Antibody Fv substitutions against a J domain-containing protein

The target is a J domain-containing protein from the TACK group.

Target sequence (residues cited without a prefix): MVVHMSIKPIVTREDSLKERALQILNLRYLIEQDIKAAYRRRILEYHPDKHPEDEGNPNKLEEYKNKMMAINEAHELLLDLLQNIKIDRSKYSLLENTGMVQSLLPQNVKPAPLEKTEMELWKERYRDMI

Starting Fv (heavy chain H: and light chain L:, each numbered sequentially): VH: EVQLVESGGGLVQPGGSLRLSCAASGFDIKYYSMHWVRQAPGKGLEWVGWIKPKTGSTDYADSVKGRFTISADTSKNTAYLQMNSLRAEDTAVYYCARYYGPIDYWGQGTLVTVSS VL: DIQMTQSPSSLSASVGDRVTITCRASQDVRLKLAWYQQKPGKAPKLLIYSADILRSGVPSRFSGSGSGTDFTLTISSLQPEDFATYYCQQYRNNPLTFGQGTKVEIK

Predicted starting complex, target first:
Amino acid sequence: MVVHMSIKPIVTREDSLKERALQILNLRYLIEQDIKAAYRRRILEYHPDKHPEDEGNPNKLEEYKNKMMAINEAHELLLDLLQNIKIDRSKYSLLENTGMVQSLLPQNVKPAPLEKTEMELWKERYRDMI
Amino acid sequence: EVQLVESGGGLVQPGGSLRLSCAASGFDIKYYSMHWVRQAPGKGLEWVGWIKPKTGSTDYADSVKGRFTISADTSKNTAYLQMNSLRAEDTAVYYCARYYGPIDYWGQGTLVTVSS
Amino acid sequence: DIQMTQSPSSLSASVGDRVTITCRASQDVRLKLAWYQQKPGKAPKLLIYSADILRSGVPSRFSGSGSGTDFTLTISSLQPEDFATYYCQQYRNNPLTFGQGTKVEIK
């Protein structure tokens, strides 16, 4: 039996945060006008101006606030990348929160995994060969 | 309905103190930032500062730092602006405002006049 | 601090005119730009947030555009109730800062 070792580029934490930001904004590429349009669209989903029915529901308002903060982190990250600004990971803690990111995605879309070691990638590949 | 009602404005001498109140109704201030903005007669709008009532975090414009203090009492759904060492240039209508990126509701304002 | 500069400081216009007001930020404010309307003796009212999102209940003759440092408020067909002073505000960084205002007067 020949075991195939796949060599893939190392996925950095920054690469994973970029992909999560793209997922949150439903984008495939770093195109400035698309990032701006997507940010505006996602803000409308959670801004209390567009949700008067939830004004008396503190749990909903807190949920929406946290989602808007994550959308803002996604927007700032992608614009920093377009401007070649070095990513300060401490500014993007909500993008590292897998549950938060999942809450902003369609249920059939999984958040980009955070960085994996080569051993972890190897284990995943061989899991399917049994 | 969202309402913000300021009170406590009036005439005060330079060097004096005054405390403004902002009573909120129709929402819980705990889940927002509460801002103070002032407008001198015939002039534009100037941001004074904010509080996040849930955490007690505050920030201030340089023109008022060290003289003004913003506080909140979430049990009374009320924000406060304590103004000390008042100067003539502090004469303005003071607005309380709710912030949810950006300010979306304003009170009617209360006039503070600092005059000898 | 981010300085906001509005142009013009005032203008005279007639009912039905198209009015354009500009706002320039001294630094990149992304999309964190709001427009307010203020009538004499009244508090400001939010018209537009995130540069071009119209607040619920604001008439569709109002529109915003721009990003970064250059922003525009447009009133497509001026109505009698639109004579007021208009302010832009950035809310990306503390201190939050306003433009000096643009007074729209009846001609």
């Amino acid at each position: 039996m020949v075991v195939h070792m796949s060599i893939k580029p190392i996925v950095t934490r920054e690469d994973s945060l970029k992909e999560r930001a793209l997922q949150i904004l439903n984008l495939r590429y770093l195109i400035e006008q698309d990032i701006k349009a997507a940010y505006r669209r996602r803000i409308l989903e959670y801004h209390p101006d567009k949700h008067p029915e939830d004004e008396g529901n503190p749990n909903k308002l807190e949920e929406y606030k946290n989602k808007m903060m994550a959308i803002n982190e996604a927007h700032e990250l992608l614009l920093d990348l377009l401007q070649n600004i070095k990513i300060d990971r401490s500014k993007y803690s909500l993008l590292e929160n897998t549950g938060m990111v999942q809450s902003l995605l369609p249920q059939n879309v999984k958040p980009a995994p955070l960085e994996k070691t080569e051993m972890e990638l190897w284990k995943e590949r061989y899991r399917d060969m049994i | 309905e969202v309402q913000l009602v300021e009170s406590g404005g009036g005439l005060v001498q330079p060097g004096g103190s005054l405390r403004l109140s902002c009573a909120a109704s129709g929402f819980d201030i705990k889940y927002y930032s509460m801002h103070w903005v002032r407008q001198a007669p015939g002039k534009g709008l100037e941001w004074v500062g904010w509080i996040k009532p849930k955490t007690g975090s505050t920030d201030y414009a340089d023109s008022v730092k060290g003289r003004f203090t913003i506080s909140a009492d979430t049990s009374k759904n009320t924000a406060y602006l304590q103004m000390n060492s008042l100067r003539a240039e502090d004469t303005a209508v003071y607005y309380c405002a709710r912030y949810y990126g950006p300010i979306d509701y304003w009170g009617q304002g209360t006039l503070v006049t600092v005059s000898s | 601090d981010i300085q906001m500069t509005q142009s013009p400081s005032s203008l005279s216009a007639s009912v039905g005119d198209r009015v354009t007001i500009t706002c320039r930020a001294s630094q990149d404010v992304r999309l964190k730009l709001a427009w307010y309307q203020q009538k004499p003796g009244k508090a400001p009212k939010l018209l537009i947030y995130s540069a071009d999102i119209l607040r619920s209940g604001v008439p569709s003759r109002f529109s915003g555009s721009g990003s970064g440092t250059d922003f525009t408020l447009t009133i497509s067909s001026l109505q009698p109730e639109d004579f007021a002073t208009y302010y832009c505000q950035q809310y990306r960084n503390n201190p939050l800062t306003f433009g000096q205002g643009t007074k729209v007067e009846i001609k």

Every structure and change in binding described here is a computed prediction, not a measurement.

1. Problem: True or false: H:Y100F would cost the binder some of its binding. Solution: False; it is predicted to gain binding. In CDR-H3, the tyrosine rests against P48, K65 and M68 and hydrogen-bonds to the backbone of L61 and K65. Phenylalanine gives up those bonds but keeps the packing, adding contact with Y64 and a backbone hydrogen bond to H47, while H:Y31 reaches E62. This largely nonpolar site seems to prefer a ring without a hydroxyl. The design becomes the reference, the best so far, on which further substitutions are made.

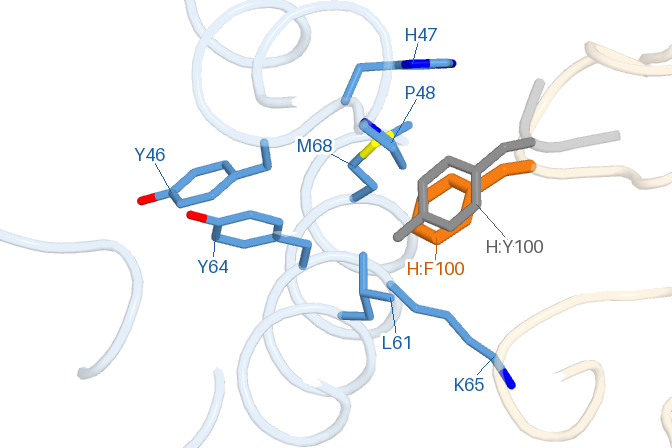
H:Y100F among H47, P48, L61, Y64, K65 and M68, with the old side chain gray, the new one orange and target residues blue. Here and below, any dashes link polar atoms that lie close in one sampled model; the description keeps to bonds found in a majority of the models.

2. Problem: Predict the direction in which L:L54I/R92L shifts affinity. Solution: Downward; predicted affinity drops sharply. In the reference, the backbone of L:L54 in CDR-L2 hydrogen-bonds to K50, and L:R92 in CDR-L3 forms a salt bridge with E76. The variant cannot be placed reliably on the target. Losing the charge pair is a plausible cause, but neither substitution is tested alone. The reference stands.

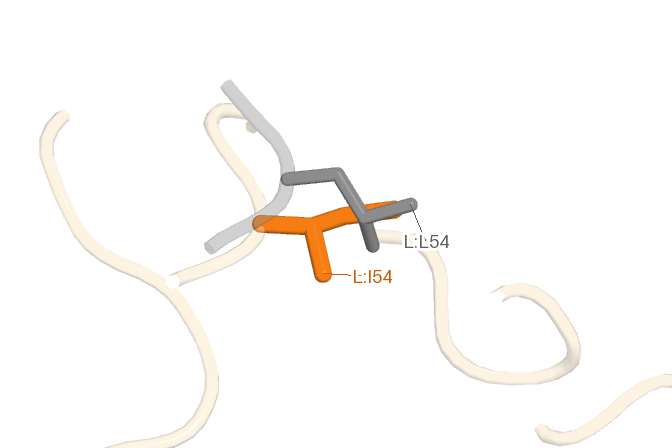
L:L54I, with no target residue near enough to be drawn.

3. Problem: Would H:P102R disrupt binding? Solution: Yes, modelled binding is severely disrupted. This CDR-H3 proline only grazes H47, so its contacts do not explain why no dependable complex emerges. Its rigid ring may shape the loop, or arginine may be too large for the space. Proline stays.

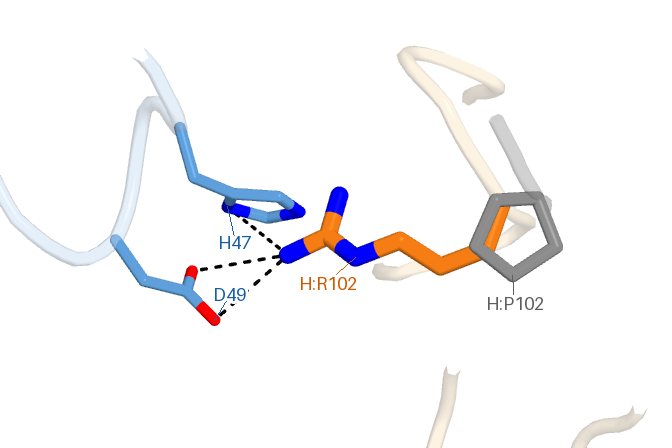
H:P102R beside target residues H47 and D49.

4. Problem: Does H:R98N impair binding? Solution: Yes, predicted binding is badly impaired. The arginine, at the base of CDR-H3, forms a salt bridge with E55. Asparagine is shorter and neutral, so it presumably cannot replace that attraction, though the bound arrangement is too uncertain to inspect. The reference is unchanged.

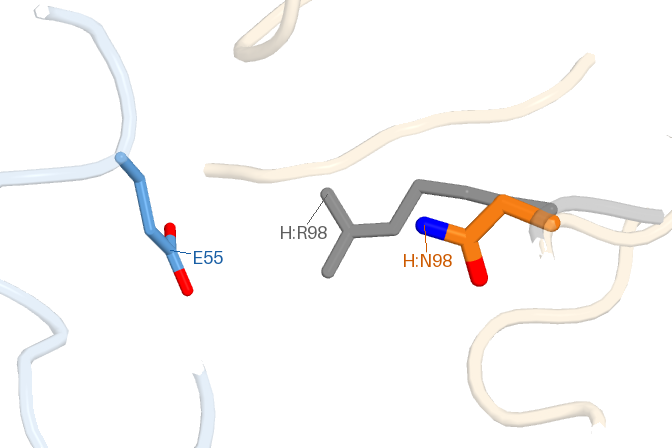
H:R98N with target residue E55.

5. Problem: True or false: H:G101A/L:R55K makes the Fv a weaker binder. Solution: False, it is predicted to become stronger. Alanine preserves the glycine's backbone hydrogen bond from CDR-H3 to H47. In CDR-L2, the arginine only skims D49 and K50, whereas lysine forms a salt bridge with D49. Elsewhere, L:K32 gains a hydrogen bond to N72 and H:Y31 loses its E62 contact. The new charge pair or a stiffer loop could each help, and their shares cannot be separated. Both substitutions enter the reference.

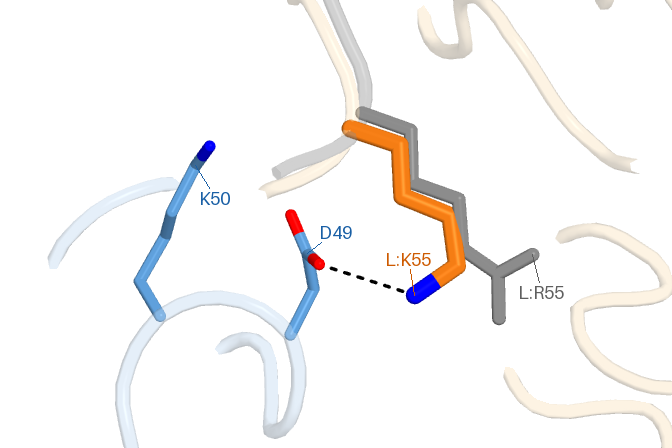
L:R55K next to target residues D49 and K50.

6. Problem: How does L:L31F change affinity? Solution: It is expected to lower it greatly. The CDR-L1 leucine nestles among K36, Y39 and H75, and with phenylalanine no trustworthy binding mode appears. Both side chains are hydrophobic, which suggests that the larger, flat ring fits this site poorly. Leucine is kept.

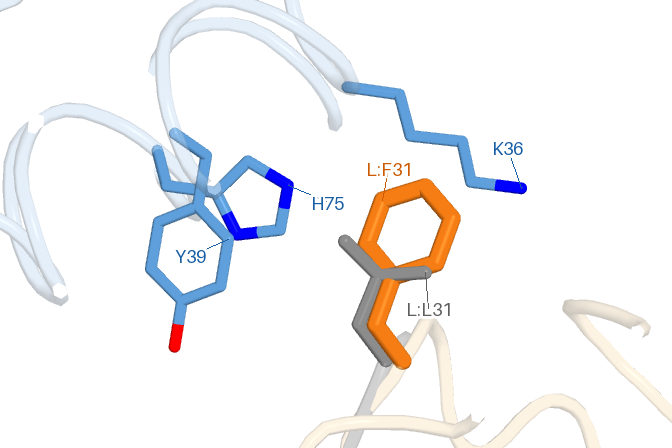
L:L31F among target residues K36, Y39 and H75.

7. Problem: True or false: H:A101F would cost the binder some of its binding. Solution: False; computed binding increases. The backbone hydrogen bond to H47 persists, and the new ring lies against K65, M68 and M69. Flexible methionines and the hydrocarbon stem of lysine make good partners for an aromatic group, which probably covers surface that alanine cannot reach. H:F101 is carried forward.

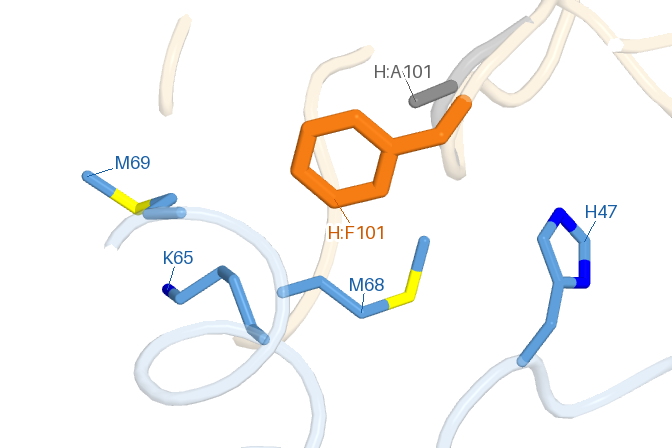
H:A101F with target residues H47, K65, M68 and M69.

8. Problem: Predict the direction in which H:R98Y/L:Y49F shifts affinity. Solution: Downward; affinity is predicted to drop. H:Y98 loses the E55 salt bridge and finds no lasting partner. In the framework, L:F49 still touches H47 but loses the tyrosine's packing and hydrogen bond with D49. Backbone bonds from H:F101 to H47 and L:L54 to K50 also go, as does the contact of H:Y31 with P58. New polar links from the light chain to K36, H75 and E76 apparently fail to compensate. Neither substitution is retained.

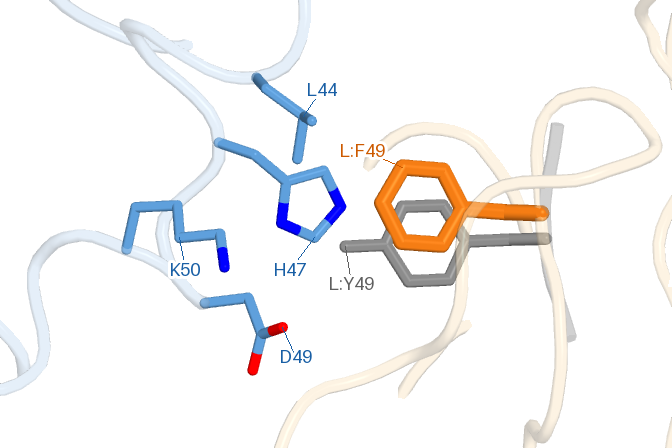
L:Y49F near target residues L44, H47, D49 and K50.

9. Problem: Would H:F100Y disrupt binding? Solution: Yes, modelled binding declines. Restoring the hydroxyl recovers the hydrogen bonds to the backbone of L61 and K65 but sacrifices packing against Y64. This agrees with design 1: the bonds may not repay the cost of taking a polar group out of water. The reference keeps phenylalanine.

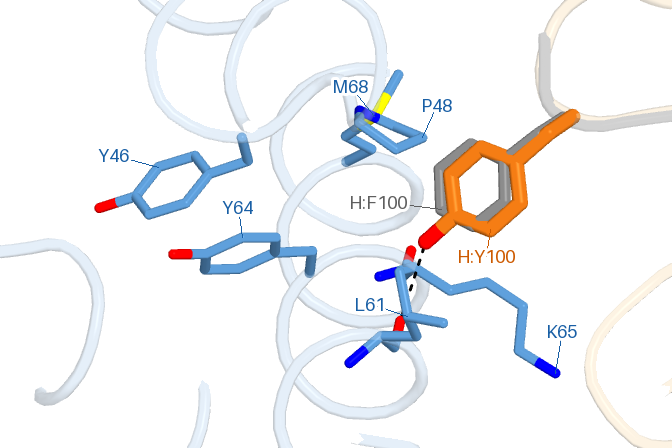
H:F100Y surrounded by target residues Y46, P48, L61, Y64, K65 and M68.

10. Problem: Does H:F27Y/F100L/F101D impair binding? Solution: Yes, predicted binding suffers greatly. H:F27 in CDR-H1 merely brushes E55, and tyrosine makes no consistent contact. H:L100 keeps P48 and K65 but exchanges Y64 for M68. H:D101 hydrogen-bonds to N72 while abandoning the ring's packing against K65, M68 and M69. The backbone of H:Y31 gains a bond to K65, but salt bridges from H:R98 to E55 and L:K32 to E76 disappear. Placing a charge beside the methionines is a likely cost, although it is not isolated. The reference holds.

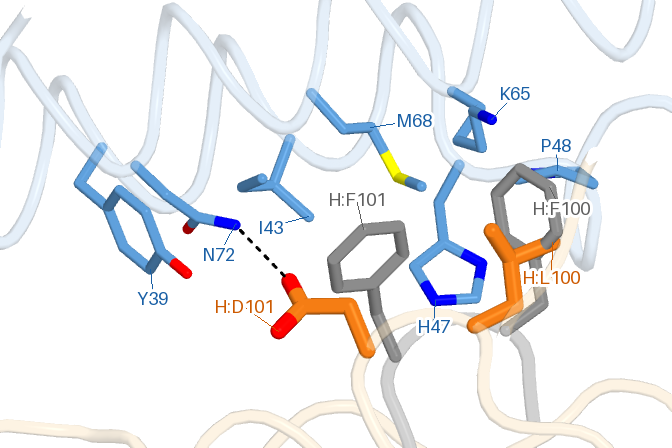
H:F100L/F101D with target residues including H47, P48, K65, M68 and N72.

11. Problem: True or false: L:D28F/K32P/I53V makes the Fv a weaker binder. Solution: True, it is predicted to be far weaker. In the reference's CDR-L1, L:D28 hydrogen-bonds to Q83, while L:K32 leans on N72 and pairs with E76. L:I53 in CDR-L2 meets L44. The variant yields no reliable complex, so lost polar bonds, a loop distorted by proline and valine's shorter reach all remain possible causes. The design is set aside.

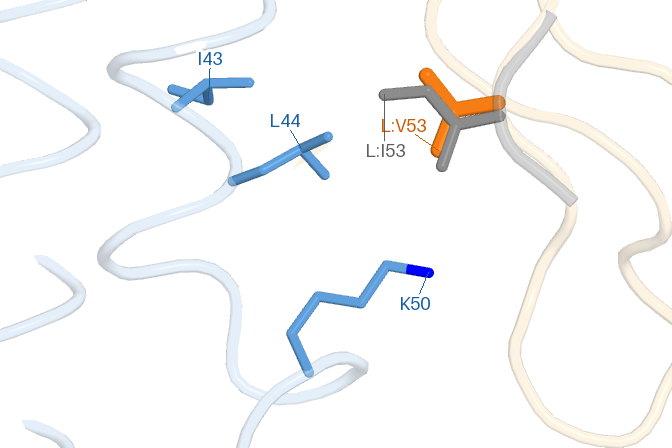
L:I53V alongside target residues I43, L44 and K50.

12. Problem: How does H:Y31S/H:K52D/L:K32R change affinity? Solution: It is expected to raise it. In CDR-H1, serine contacts L61 in place of the tyrosine's P58 and E62. In CDR-H2, H:K52 has no regular partner, whereas aspartate just reaches the oppositely charged K65. L:R32 retains the N72 packing and E76 salt bridge, adding packing against E76 and a hydrogen bond to the N72 backbone. L:R30 also settles against E76, and K36 gains a salt bridge with L:D52 and a bond to the L:G66 backbone. Arginine's broad charged tip plausibly suits this site, but the gain belongs to the set, which becomes the reference.

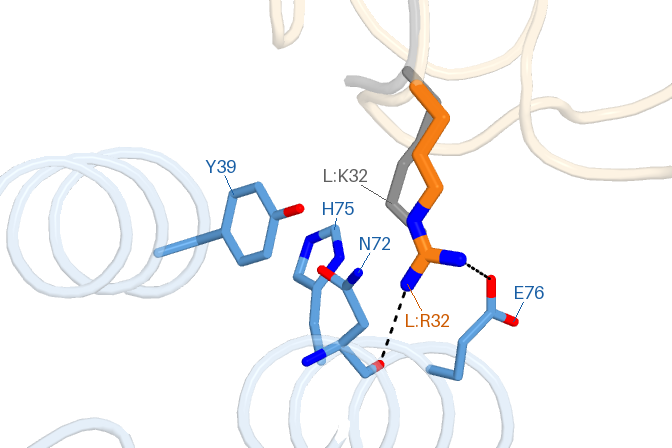
L:K32R with target residues Y39, N72, H75 and E76.

13. Problem: True or false: H:F101I/L:L54F/L:S56I would cost the binder some of its binding. Solution: True, much of the predicted binding is lost. H:I101 keeps only M68, giving up K65, M69 and the H47 bond. L:F54 loses the backbone bond to K50 and hardly reaches D49. Also in CDR-L2, L:I56 sits against D49 and keeps its own backbone bond, but lacks the hydroxyl that serine offers to that residue's side chain and backbone. L:Y49 lets go of D49, and H:S31 of L61. Both packing and polar losses probably contribute. The reference remains.

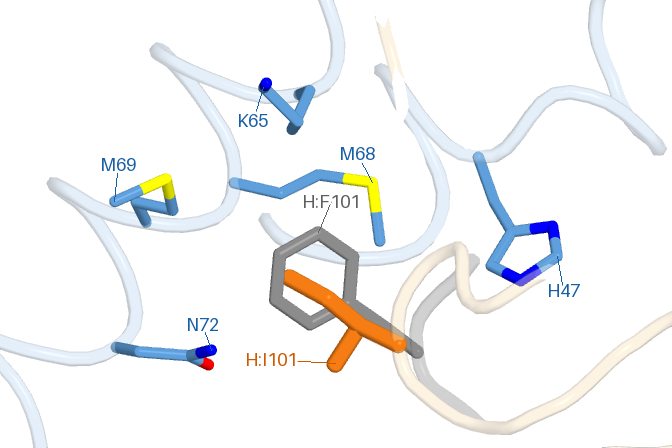
H:F101I amid target residues H47, K65, M68, M69 and N72.

14. Problem: Predict the direction in which L:R32N/Y49S shifts affinity. Solution: Downward; computed affinity falls steeply. L:R32 engages N72 and E76, while L:Y49 covers H47 and hydrogen-bonds to D49. The variant has no convincing placement on the target. Both replacements are shorter, and removing a charge and a ring presumably weakens these separate footholds together. Neither is adopted.

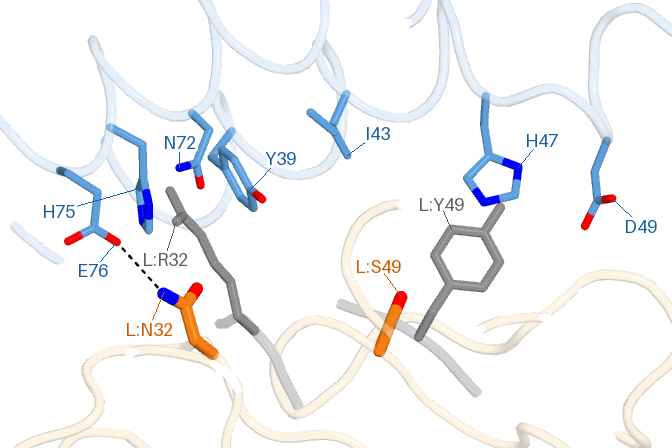
L:R32N/Y49S with target residues including H47, D49, N72 and E76.

15. Problem: Would L:I53M/S56I disrupt binding? Solution: Yes, the predicted disruption is large. L:I53 spans R40, I43 and L44, whereas methionine touches only L44. L:I56 again forfeits serine's hydroxyl bonds to D49. Backbone bonds from H:F100 to H47 and L:L54 to K50 vanish, and H:F101 leaves M69. Extra packing by H:F100 and L:Y49 seems insufficient to offset this. L:S56I also features in design 13, which casts suspicion on it without isolating it. The reference is retained.

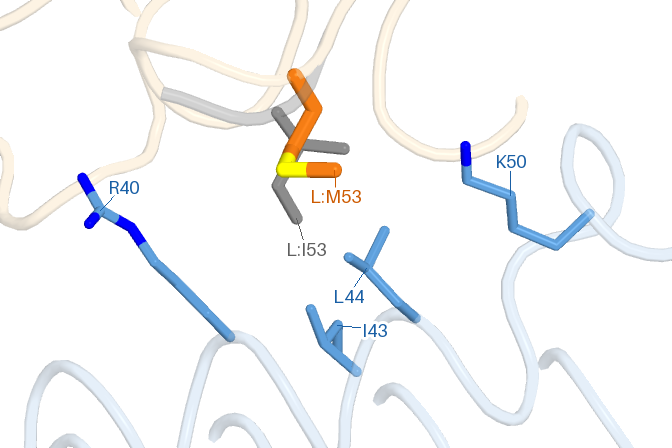
L:I53M beside target residues R40, I43, L44 and K50.

The best overall is design 12, which carries H:Y31S/K52D/Y100F/G101F and L:K32R/R55K relative to the start. It is predicted to bind far better than the starting Fv, and its interface is modelled with confidence.

Final sequence: VH: EVQLVESGGGLVQPGGSLRLSCAASGFDIKSYSMHWVRQAPGKGLEWVGWIDPKTGSTDYADSVKGRFTISADTSKNTAYLQMNSLRAEDTAVYYCARYFFPIDYWGQGTLVTVSS VL: DIQMTQSPSSLSASVGDRVTITCRASQDVRLRLAWYQQKPGKAPKLLIYSADILKSGVPSRFSGSGSGTDFTLTISSLQPEDFATYYCQQYRNNPLTFGQGTKVEIK

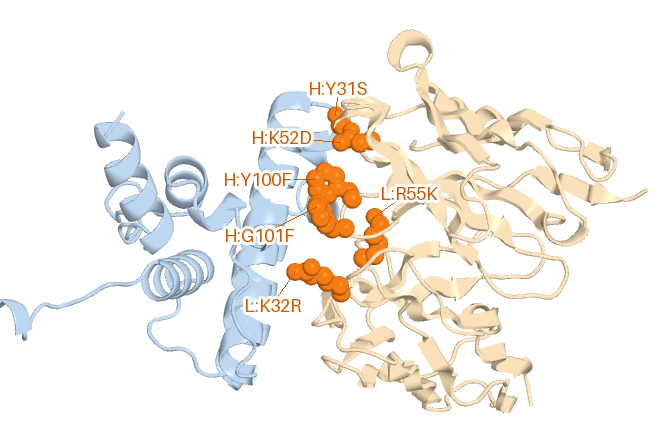
The whole final complex, with the target pale blue, the binder pale orange and side chains that differ from the start as orange spheres.

Against this target, the predictions favor phenylalanine at both H:100 and H:101, covering P48, Y64, K65, M68 and M69 while the backbone bonds to H47. Single substitutions support each ring. They also favor leucine over phenylalanine at L:31, proline over arginine at H:102, and arginine over asparagine at H:98, although the E55 salt bridge is not among the final contacts.

Around that core, combined substitutions point less directly to positive side chains facing the target's acids: L:R32 and L:R92 at E76, and L:K55 at D49. The preferred designs also offer D49 the hydroxyls of L:Y49 and L:S56, and keep branched, nonpolar L:I53 against R40, I43 and L44. The predictions argue against adding polar groups to the aromatic core, shrinking its rings, or stripping hydroxyls and positive charges from the residues that meet D49 and E76.